Side-chain changes in a minibinder against a DUF4365 protein

The target was the DUF4365 domain-containing protein from Rugamonas rubra.

Target sequence: MKNGESILADRLAENLAIMVLTRVPGLQLSRPDRSTGLDFIATLSNHSNGNGDSTVFGVLIKSTMNIEKIVGPDGVVEGNTAASIAKVAQNSTVPAALLVIDLATEEARFGWVPHPAHDFGKHGTSTGQLQTVIATKMELESAITKFRLAQKIGSASTTK

Starting binder sequence: MRISEIIVYFKDGTSLTFKAKSNEEAFSILKKLFESYKAGDFSYGEYPDFDVDDVEFIYAKES

Here is the predicted structure of the unmutated complex.
């Protein structure tokens, strides 16, 4: 009797995720193969394609009726939720982000998922934790910019 | 990506389609469906009412 409720909750979370992420101009979402475990692939194309810089990352959605059960007061996700998200990200060929959505308040939080192969430099965290920010347009743009900068810095310094 | 339709399939083989022109409109429809479904009876604007026990499956179509 509750199958429809669960489906609606999932669709509501996905729709809110689309609304939140597309606050970033030029960010496009697509569905990956379900075998990846990712909910979306995000692509941010640069109009100046002369350098070929496109930003691509996977998105994992975690929805709740009470965001405080997932995200601590300092914005950190840890414990079983963080471990579960990290496990999915370990199999990803692209870096992944977590989007936590509170279905009751419509609050959303965004954070990069730590992964050994996708070390973000200054965003590297201790095992079992990931930092989130409130997913406003400004915070999302900042997080994506820092992600791109960390990838470039990491590449430049890996073989010195 | 944008959710353009939400389709409710009923156990009798019929369906009801909610059309949305924006992600904001899709969100409003989904939120109302979710709230009404939890209450047991769906009612939303000018769309036909229905009993949630008659629903078999719900699908969100993307454009």
């Amino acid at each position: 009797m509750k199958n429809g409720e669960s489906i609606l909750a999932d669709r509501l979370a996905e729709n809110l995720a689309i609304m939140v992420l597309t606050r970033v101009p030029g960010l496009q979402l697509s569905r990956p193969d379900r075998s990846t475990g990712l909910d979306f692939i995000a692509t941010l194309s640069n109009h100046s394609n002369g350098n070929g810089d496109s930003t691509v990352f996977g998105v994992l959605i975690k929805s709740t009726m009470n965001i405080e059960k997932i995200v601590g007061p300092d914005g950190v996700v840890e414990g079983n939720t963080a471990a579960s998200i990290a496990k999915v990200a370990q199999n990803s060929t692209v870096p992944a982000a977590l989007l936590v959505i509170d279905l009751a308040t419509e609050e959303a939080r965004f954070g990069w998922v730590p992964h050994p192969a996708h070390d973000f430099g200054k965003h590297g965290t201790s095992t079992g934790q990931l930092q989130t920010v409130i997913a406003t347009k400004m915070e999302l743009e900042s997080a994506i910019t820092k992600f791109r900068l960390a990838q470039k810095i990491g590449s430049a310094s890996t073989t010195k | 990506m944008r959710i353009s339709e939400i389709i409710v399939y009923f156990k009798d083989g019929t369906s009801l389609t909610f059309k949305a022109k924006s992600n904001e409109e899709a969100f409003s429809i989904l939120k109302k469906l979710f709230e009404s479904y939890k209450a047991g009876d769906f009612s939303y604007g000018e769309y036909p009412d229905f009993d949630v026990d008659d629903v078999e499956f719900i699908y969100a179509k993307e454009s």

All structures and binding outcomes here are computer predictions, and none was measured.

The binder bearing M1Y/N23F/K38Y was predicted to underperform the starting design, which remained the reference. The binder's M1, in the N-terminal loop, had lain against the target's I18, L29, S30 and F40. On the binder's first helix, N23 had only grazed target N15, I18 and M19, and K38 had grazed target E5 and M65. The variant could not be placed reliably, so its contacts were unknown. Aromatic rings may have been too bulky somewhere along this surface, but no single change could be blamed.

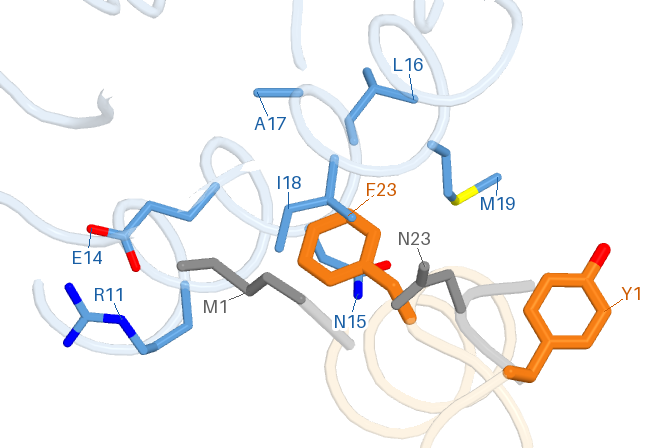
N23F and M1Y, overlaid on the earlier pose near target N15, I18 and M19, with old side chains in gray, new ones in orange and target residues in blue. These views use one predicted model apiece and draw its polar contacts as dashes; the description keeps to bonds found in a majority of the models.

Against the reference, F27K was predicted to make a poorer binder. F27, on the binder's first helix, had rested on target L12, L16, M19 and E106, with a backbone hydrogen bond to target N15. With lysine, no dependable pose emerged. Although lysine could in principle pair with the glutamate, a flexible, charged chain was probably a poor substitute for a ring over the leucines and methionine.

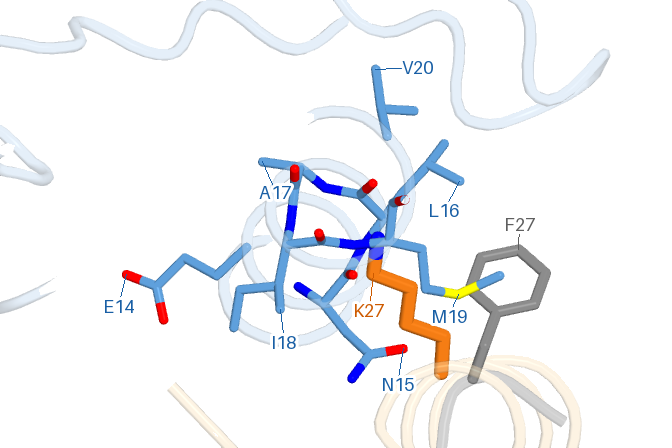
F27K, overlaid on the earlier pose beside target N15, L16 and M19.

For the E24N/I58V/A60S variant, the modelled interface bound better, and it became the reference. Binder position 24, on the first helix, skimmed target M19 both before and after. On the binder's third strand, I58 had packed against target I7 and L8, whereas V58 met target R11. A60 had leaned on that arginine, while S60 only brushed target R31. The smaller valine may have let the strand settle differently, and losing E24 removed a negative charge, but the gain could be credited only to the set.

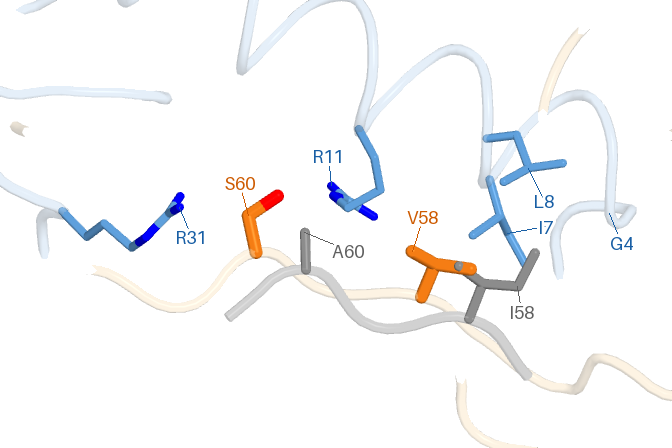
I58V and A60S with target I7, L8, R11 and R31.

The binder bearing F27D fell far below the reference in predicted binding. The phenylalanine had covered target L12, N15, L16, M19 and E106, and with aspartate the binder's position became uncertain. A short carboxylate offers little to a hydrophobic patch and would bring a like charge toward target E106. Like lysine, it traded the ring for a charge, which this site seemed to accept poorly.

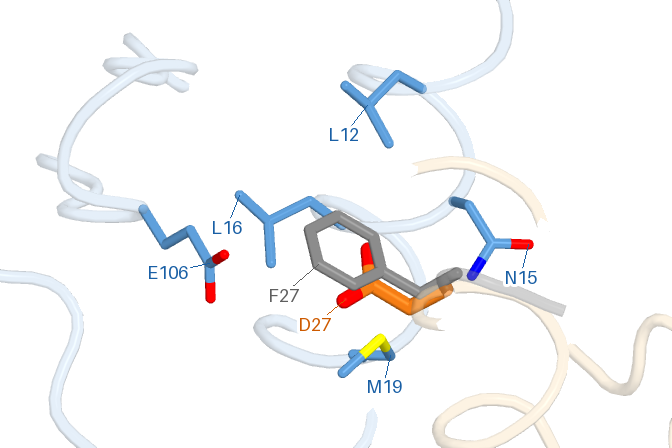
F27D, overlaid on the earlier pose with target L12, L16, M19 and E106.

Y37N was also predicted to leave a much poorer binder than the reference. Y37, toward the end of the binder's first helix, had lain across G4, E5 and L8 of the target's N-terminal helix. The variant gave no trustworthy complex. A glycine leaves an open spot on a helix where a flat ring can sit close to the backbone, and asparagine was presumably too small and polar to cover it.

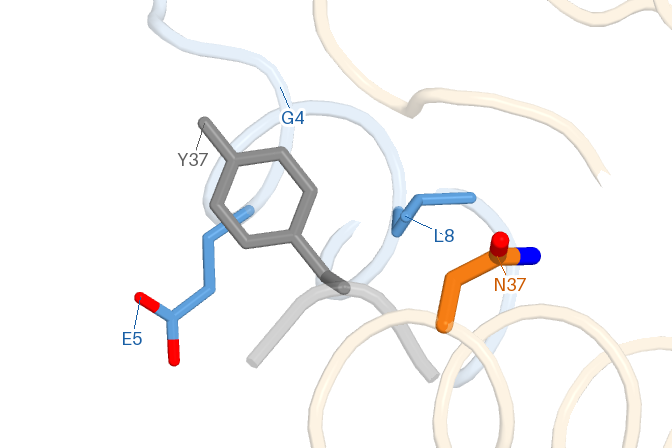
Y37N, overlaid on the earlier pose facing target G4, E5 and L8.

For the L33N variant, the computed interface was far weaker. L33 sat one turn before Y37 on the binder's helix and packed against target L8, as did the binder's F34 and Y37. With asparagine, the docking was unresolved. An amide in this hydrophobic cluster would likely give up its water without finding a hydrogen-bonding partner, and asparagine is also a poorer helix former.

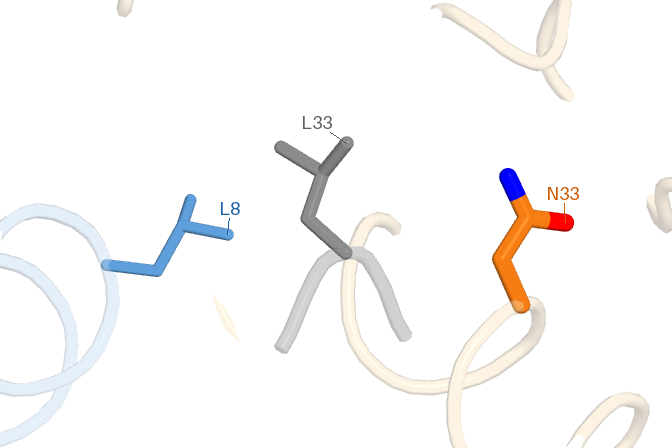
L33N, overlaid on the earlier pose next to target L8.

The binder bearing L30W/L33M/Y37R was predicted to do far worse than the reference. All three positions lay on the binding face of its first helix. L30 had fitted among target R11, L12 and N15, L33 against target L8, and Y37 over target G4, E5 and L8. No credible pose was found for the variant. Tryptophan may have crowded the interface, and arginine removed the tyrosine ring, but their effects could not be separated from each other or from the methionine's.

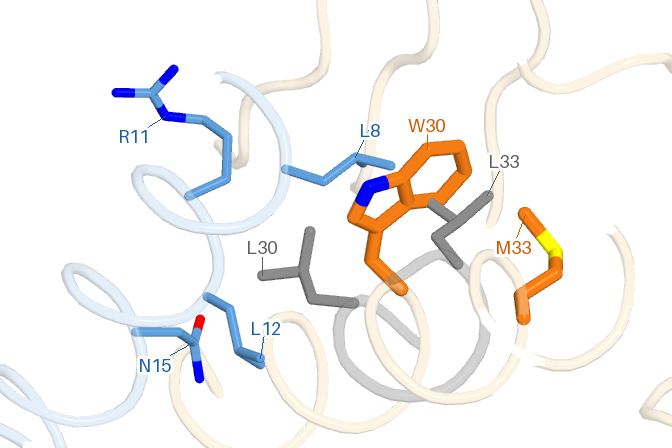
L30W and L33M, overlaid on the earlier pose with target L8, R11, L12 and N15.

Against the reference, N23D was predicted to weaken binding greatly. In the reference, N23 sat near the start of the binder's first helix and made a backbone hydrogen bond with target N15. The aspartate variant had no well-defined placement. Since the two side chains are almost the same shape, the new charge or the loss of the amide's donor group was the likely cause, though a backbone contact alone did not explain so large a drop.

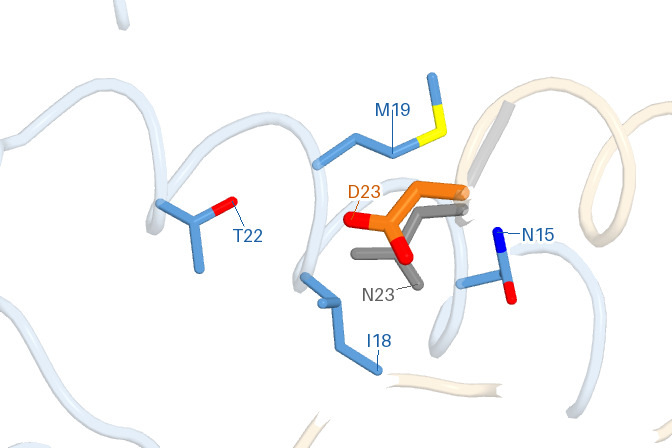
N23D, overlaid on the earlier pose near target N15, I18 and M19.

For the F34L/Y37F/E62W variant, modelled binding was again far worse. On the binder's helix, F34 had reached target E5, L8, A9, L12 and M65, and Y37 had covered target G4, E5 and L8. E62, on the binder's third strand, had formed a salt bridge with target R31. The variant's own pose was too uncertain to read. It had lost a well-surrounded ring, a hydroxyl and an ion pair together, and any of these might have mattered.

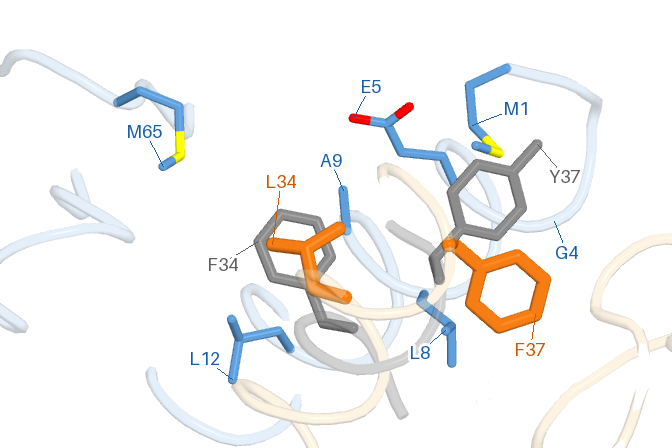
F34L and Y37F with target G4, E5, L8, A9, L12 and M65.

The binder bearing M1F underperformed the reference in the prediction. Its methionine had touched target I18, L29, S30 and F40, whereas the phenylalanine kept I18 and L29 but lost S30 and F40. A slender, flexible chain apparently followed this surface better than a rigid ring. That agreed with the earlier variant containing M1Y, although tyrosine was never tried alone.

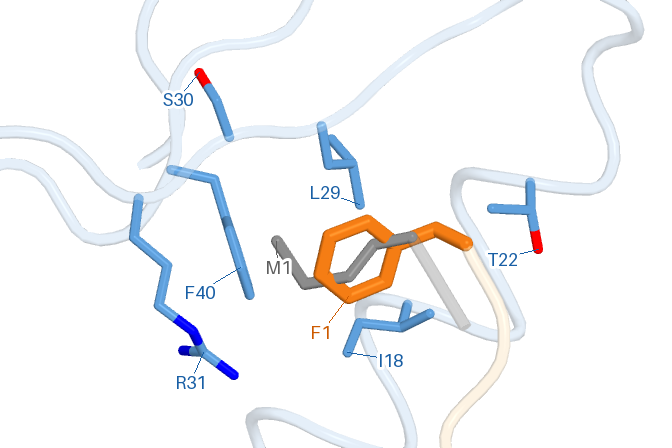
M1F with target I18, L29, S30 and F40.

Against the reference, F27H was predicted to make a far better binder, and it was carried forward. The histidine gave up the phenylalanine's contacts with target L12 and N15, kept those with target L16, M19 and E106, and added a hydrogen bond to E106. The binder's F34 also gained a contact with target L103. The site was a hydrophobic patch with an acidic rim, and imidazole plausibly served both parts, offering a flat face to the leucine and methionine and an NH to the carboxylate. Neither lysine nor aspartate had offered that combination.

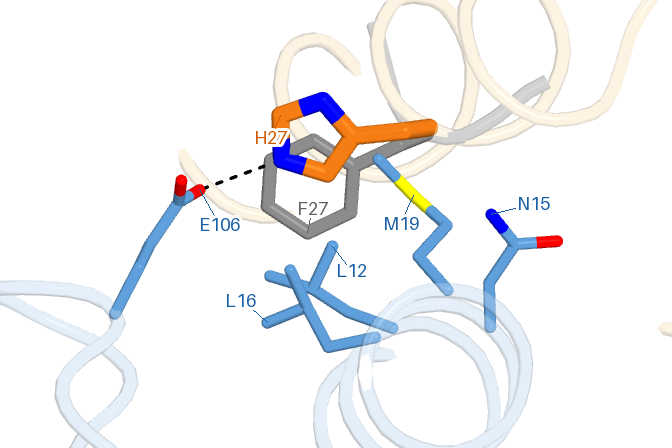
F27H with target L12, N15, L16, M19 and E106.

For the V52K variant, the predicted interface bound better, and this became the new reference. Position 52 lay in a binder loop and had no persistent contact with the target as either valine or lysine. Elsewhere, the binder's Y37 gained a hydrogen bond to the backbone of target G4, and its K38 came to rest on target E5. The effect was presumably indirect, perhaps through the shape or charge of this acidic loop, but the contacts did not reveal how.

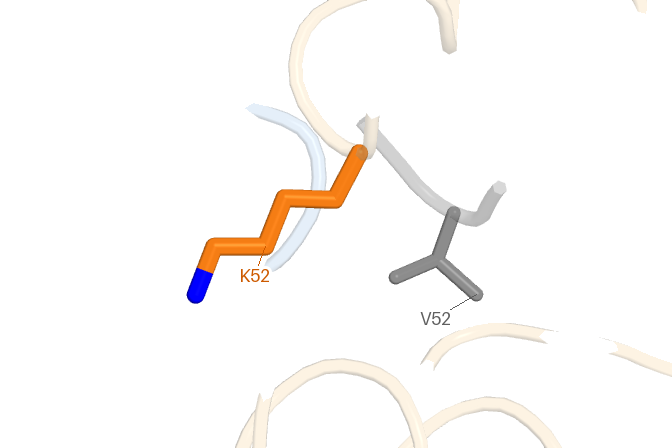
V52K, with no target residue near enough to be drawn.

The binder bearing L33V was predicted to fall well short of the reference, a large loss. Valine still touched target L8, as leucine had, so the contacts did not account for it. Valine is shorter and branches next to the backbone, which helices tolerate less well, and it may have packed more loosely in the cluster. Together with L33N, this suggested that the position needed a particular shape as well as hydrophobicity.

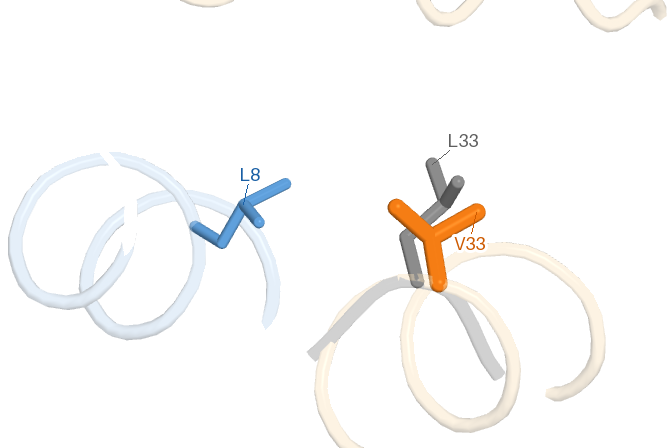
L33V beside target L8.

Against the reference, V55I left predicted binding about unchanged, and it was not kept. V55, in the loop before the binder's third strand, had touched target G4, and isoleucine extended this to target I7 and L8. Meanwhile the binder's Y37 lost its hydrogen bond to the target G4 backbone, and its V58 lost contact with target L8. The extra methylene seemed to win its contacts at its neighbours' expense.

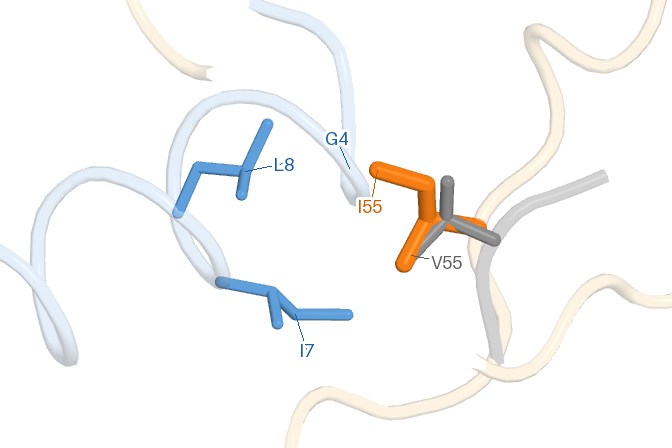
V55I with target G4, I7 and L8.

For the A26L variant, the computed interface bound far worse. A26, on the binder's first helix, had only just reached target N15, and leucine packed against it. The binder's S60 also gained a contact with target R11, but its M1 came away from target L29 and S30, and its I3 from target I18. The larger side chain probably acted as a wedge, lifting the binder's N-terminus off the target.

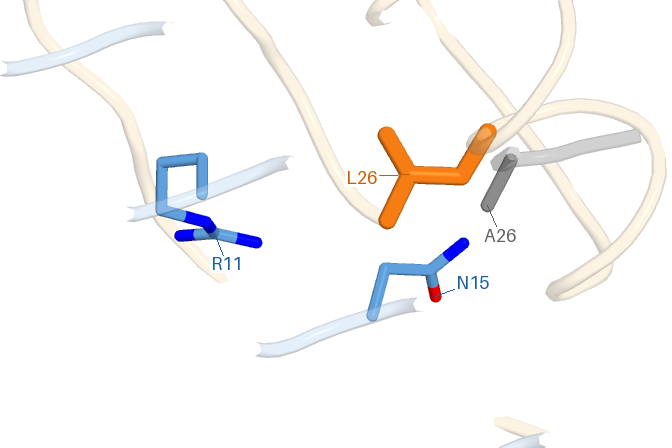
A26L with target R11 and N15.

The binder bearing L33F was predicted to be much weaker than the reference. Phenylalanine, like leucine, packed against target L8, so again the contacts gave no explanation. The ring may have been too large for the space between the binder's core and the target helix. With polar, smaller and larger single replacements all faring badly, leucine appeared to be a close fit.

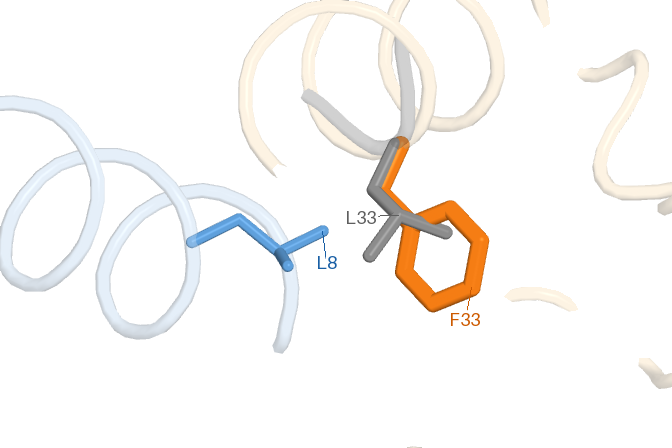
L33F beside target L8.

Against the reference, F10L made essentially no difference to predicted binding, and it was not adopted. Position 10 lay on the binder's first strand, and neither residue made a lasting contact with the target. Exchanging one hydrophobic side chain for another there evidently mattered little to the modelled interface.

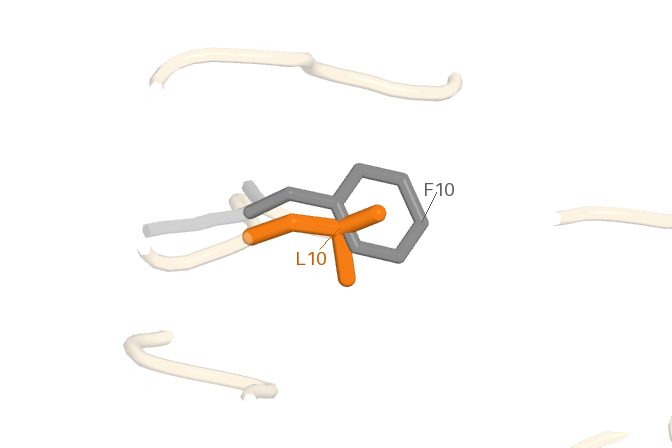
F10L, with no target residue within drawing range.

The best design overall carried E24N/F27H/V52K/I58V/A60S. It was predicted to bind far better than the starting design, with a confidently modelled interface.

Final binder sequence: MRISEIIVYFKDGTSLTFKAKSNNEAHSILKKLFESYKAGDFSYGEYPDFDKDDVEFVYSKES

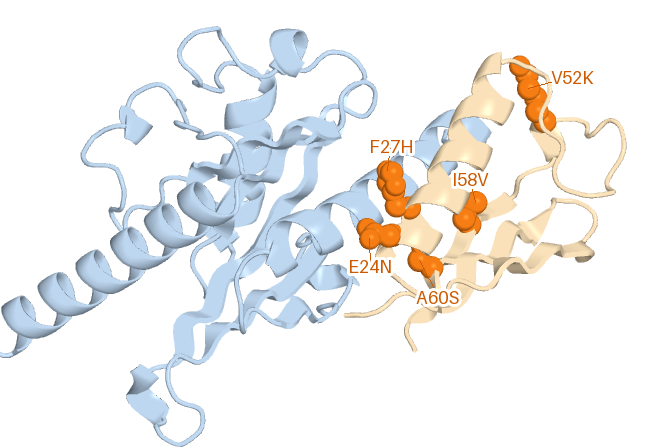
The final complex, with the target in pale blue, the binder in pale orange and side chains that differ from the start as orange spheres.

For this target, the predictions favored a binder helix lying closely along the target's N-terminal helix. Binder L30, L33, F34 and Y37 formed the hydrophobic centre around target L8 and L12, supported by binder F42, V55 and V58. Leucine was preferred at 33, and tyrosine at 37 supplied a ring over target G4 and a hydrogen bond to its backbone. L30 and F34 were changed only in combinations, so their individual requirements were less certain. The clearest gain came from histidine at binder position 27, a ring able to pack on target L16 and M19 while hydrogen bonding to target E106.

At the edges, the predictions favored a flexible methionine at binder position 1, a neutral asparagine at 23, a small residue at 26 and lysine at 52, along with N24/V58/S60 as a set. The salt bridges from binder K31 to target E106 and from binder E62 to target R31 were present in both the starting and final designs, though neither was tested alone. The changes to avoid, on these predictions, were aspartate at binder position 23, lysine or aspartate at 27, a small polar residue at 33 or 37, valine or phenylalanine at 33, and added bulk at 1 or 26.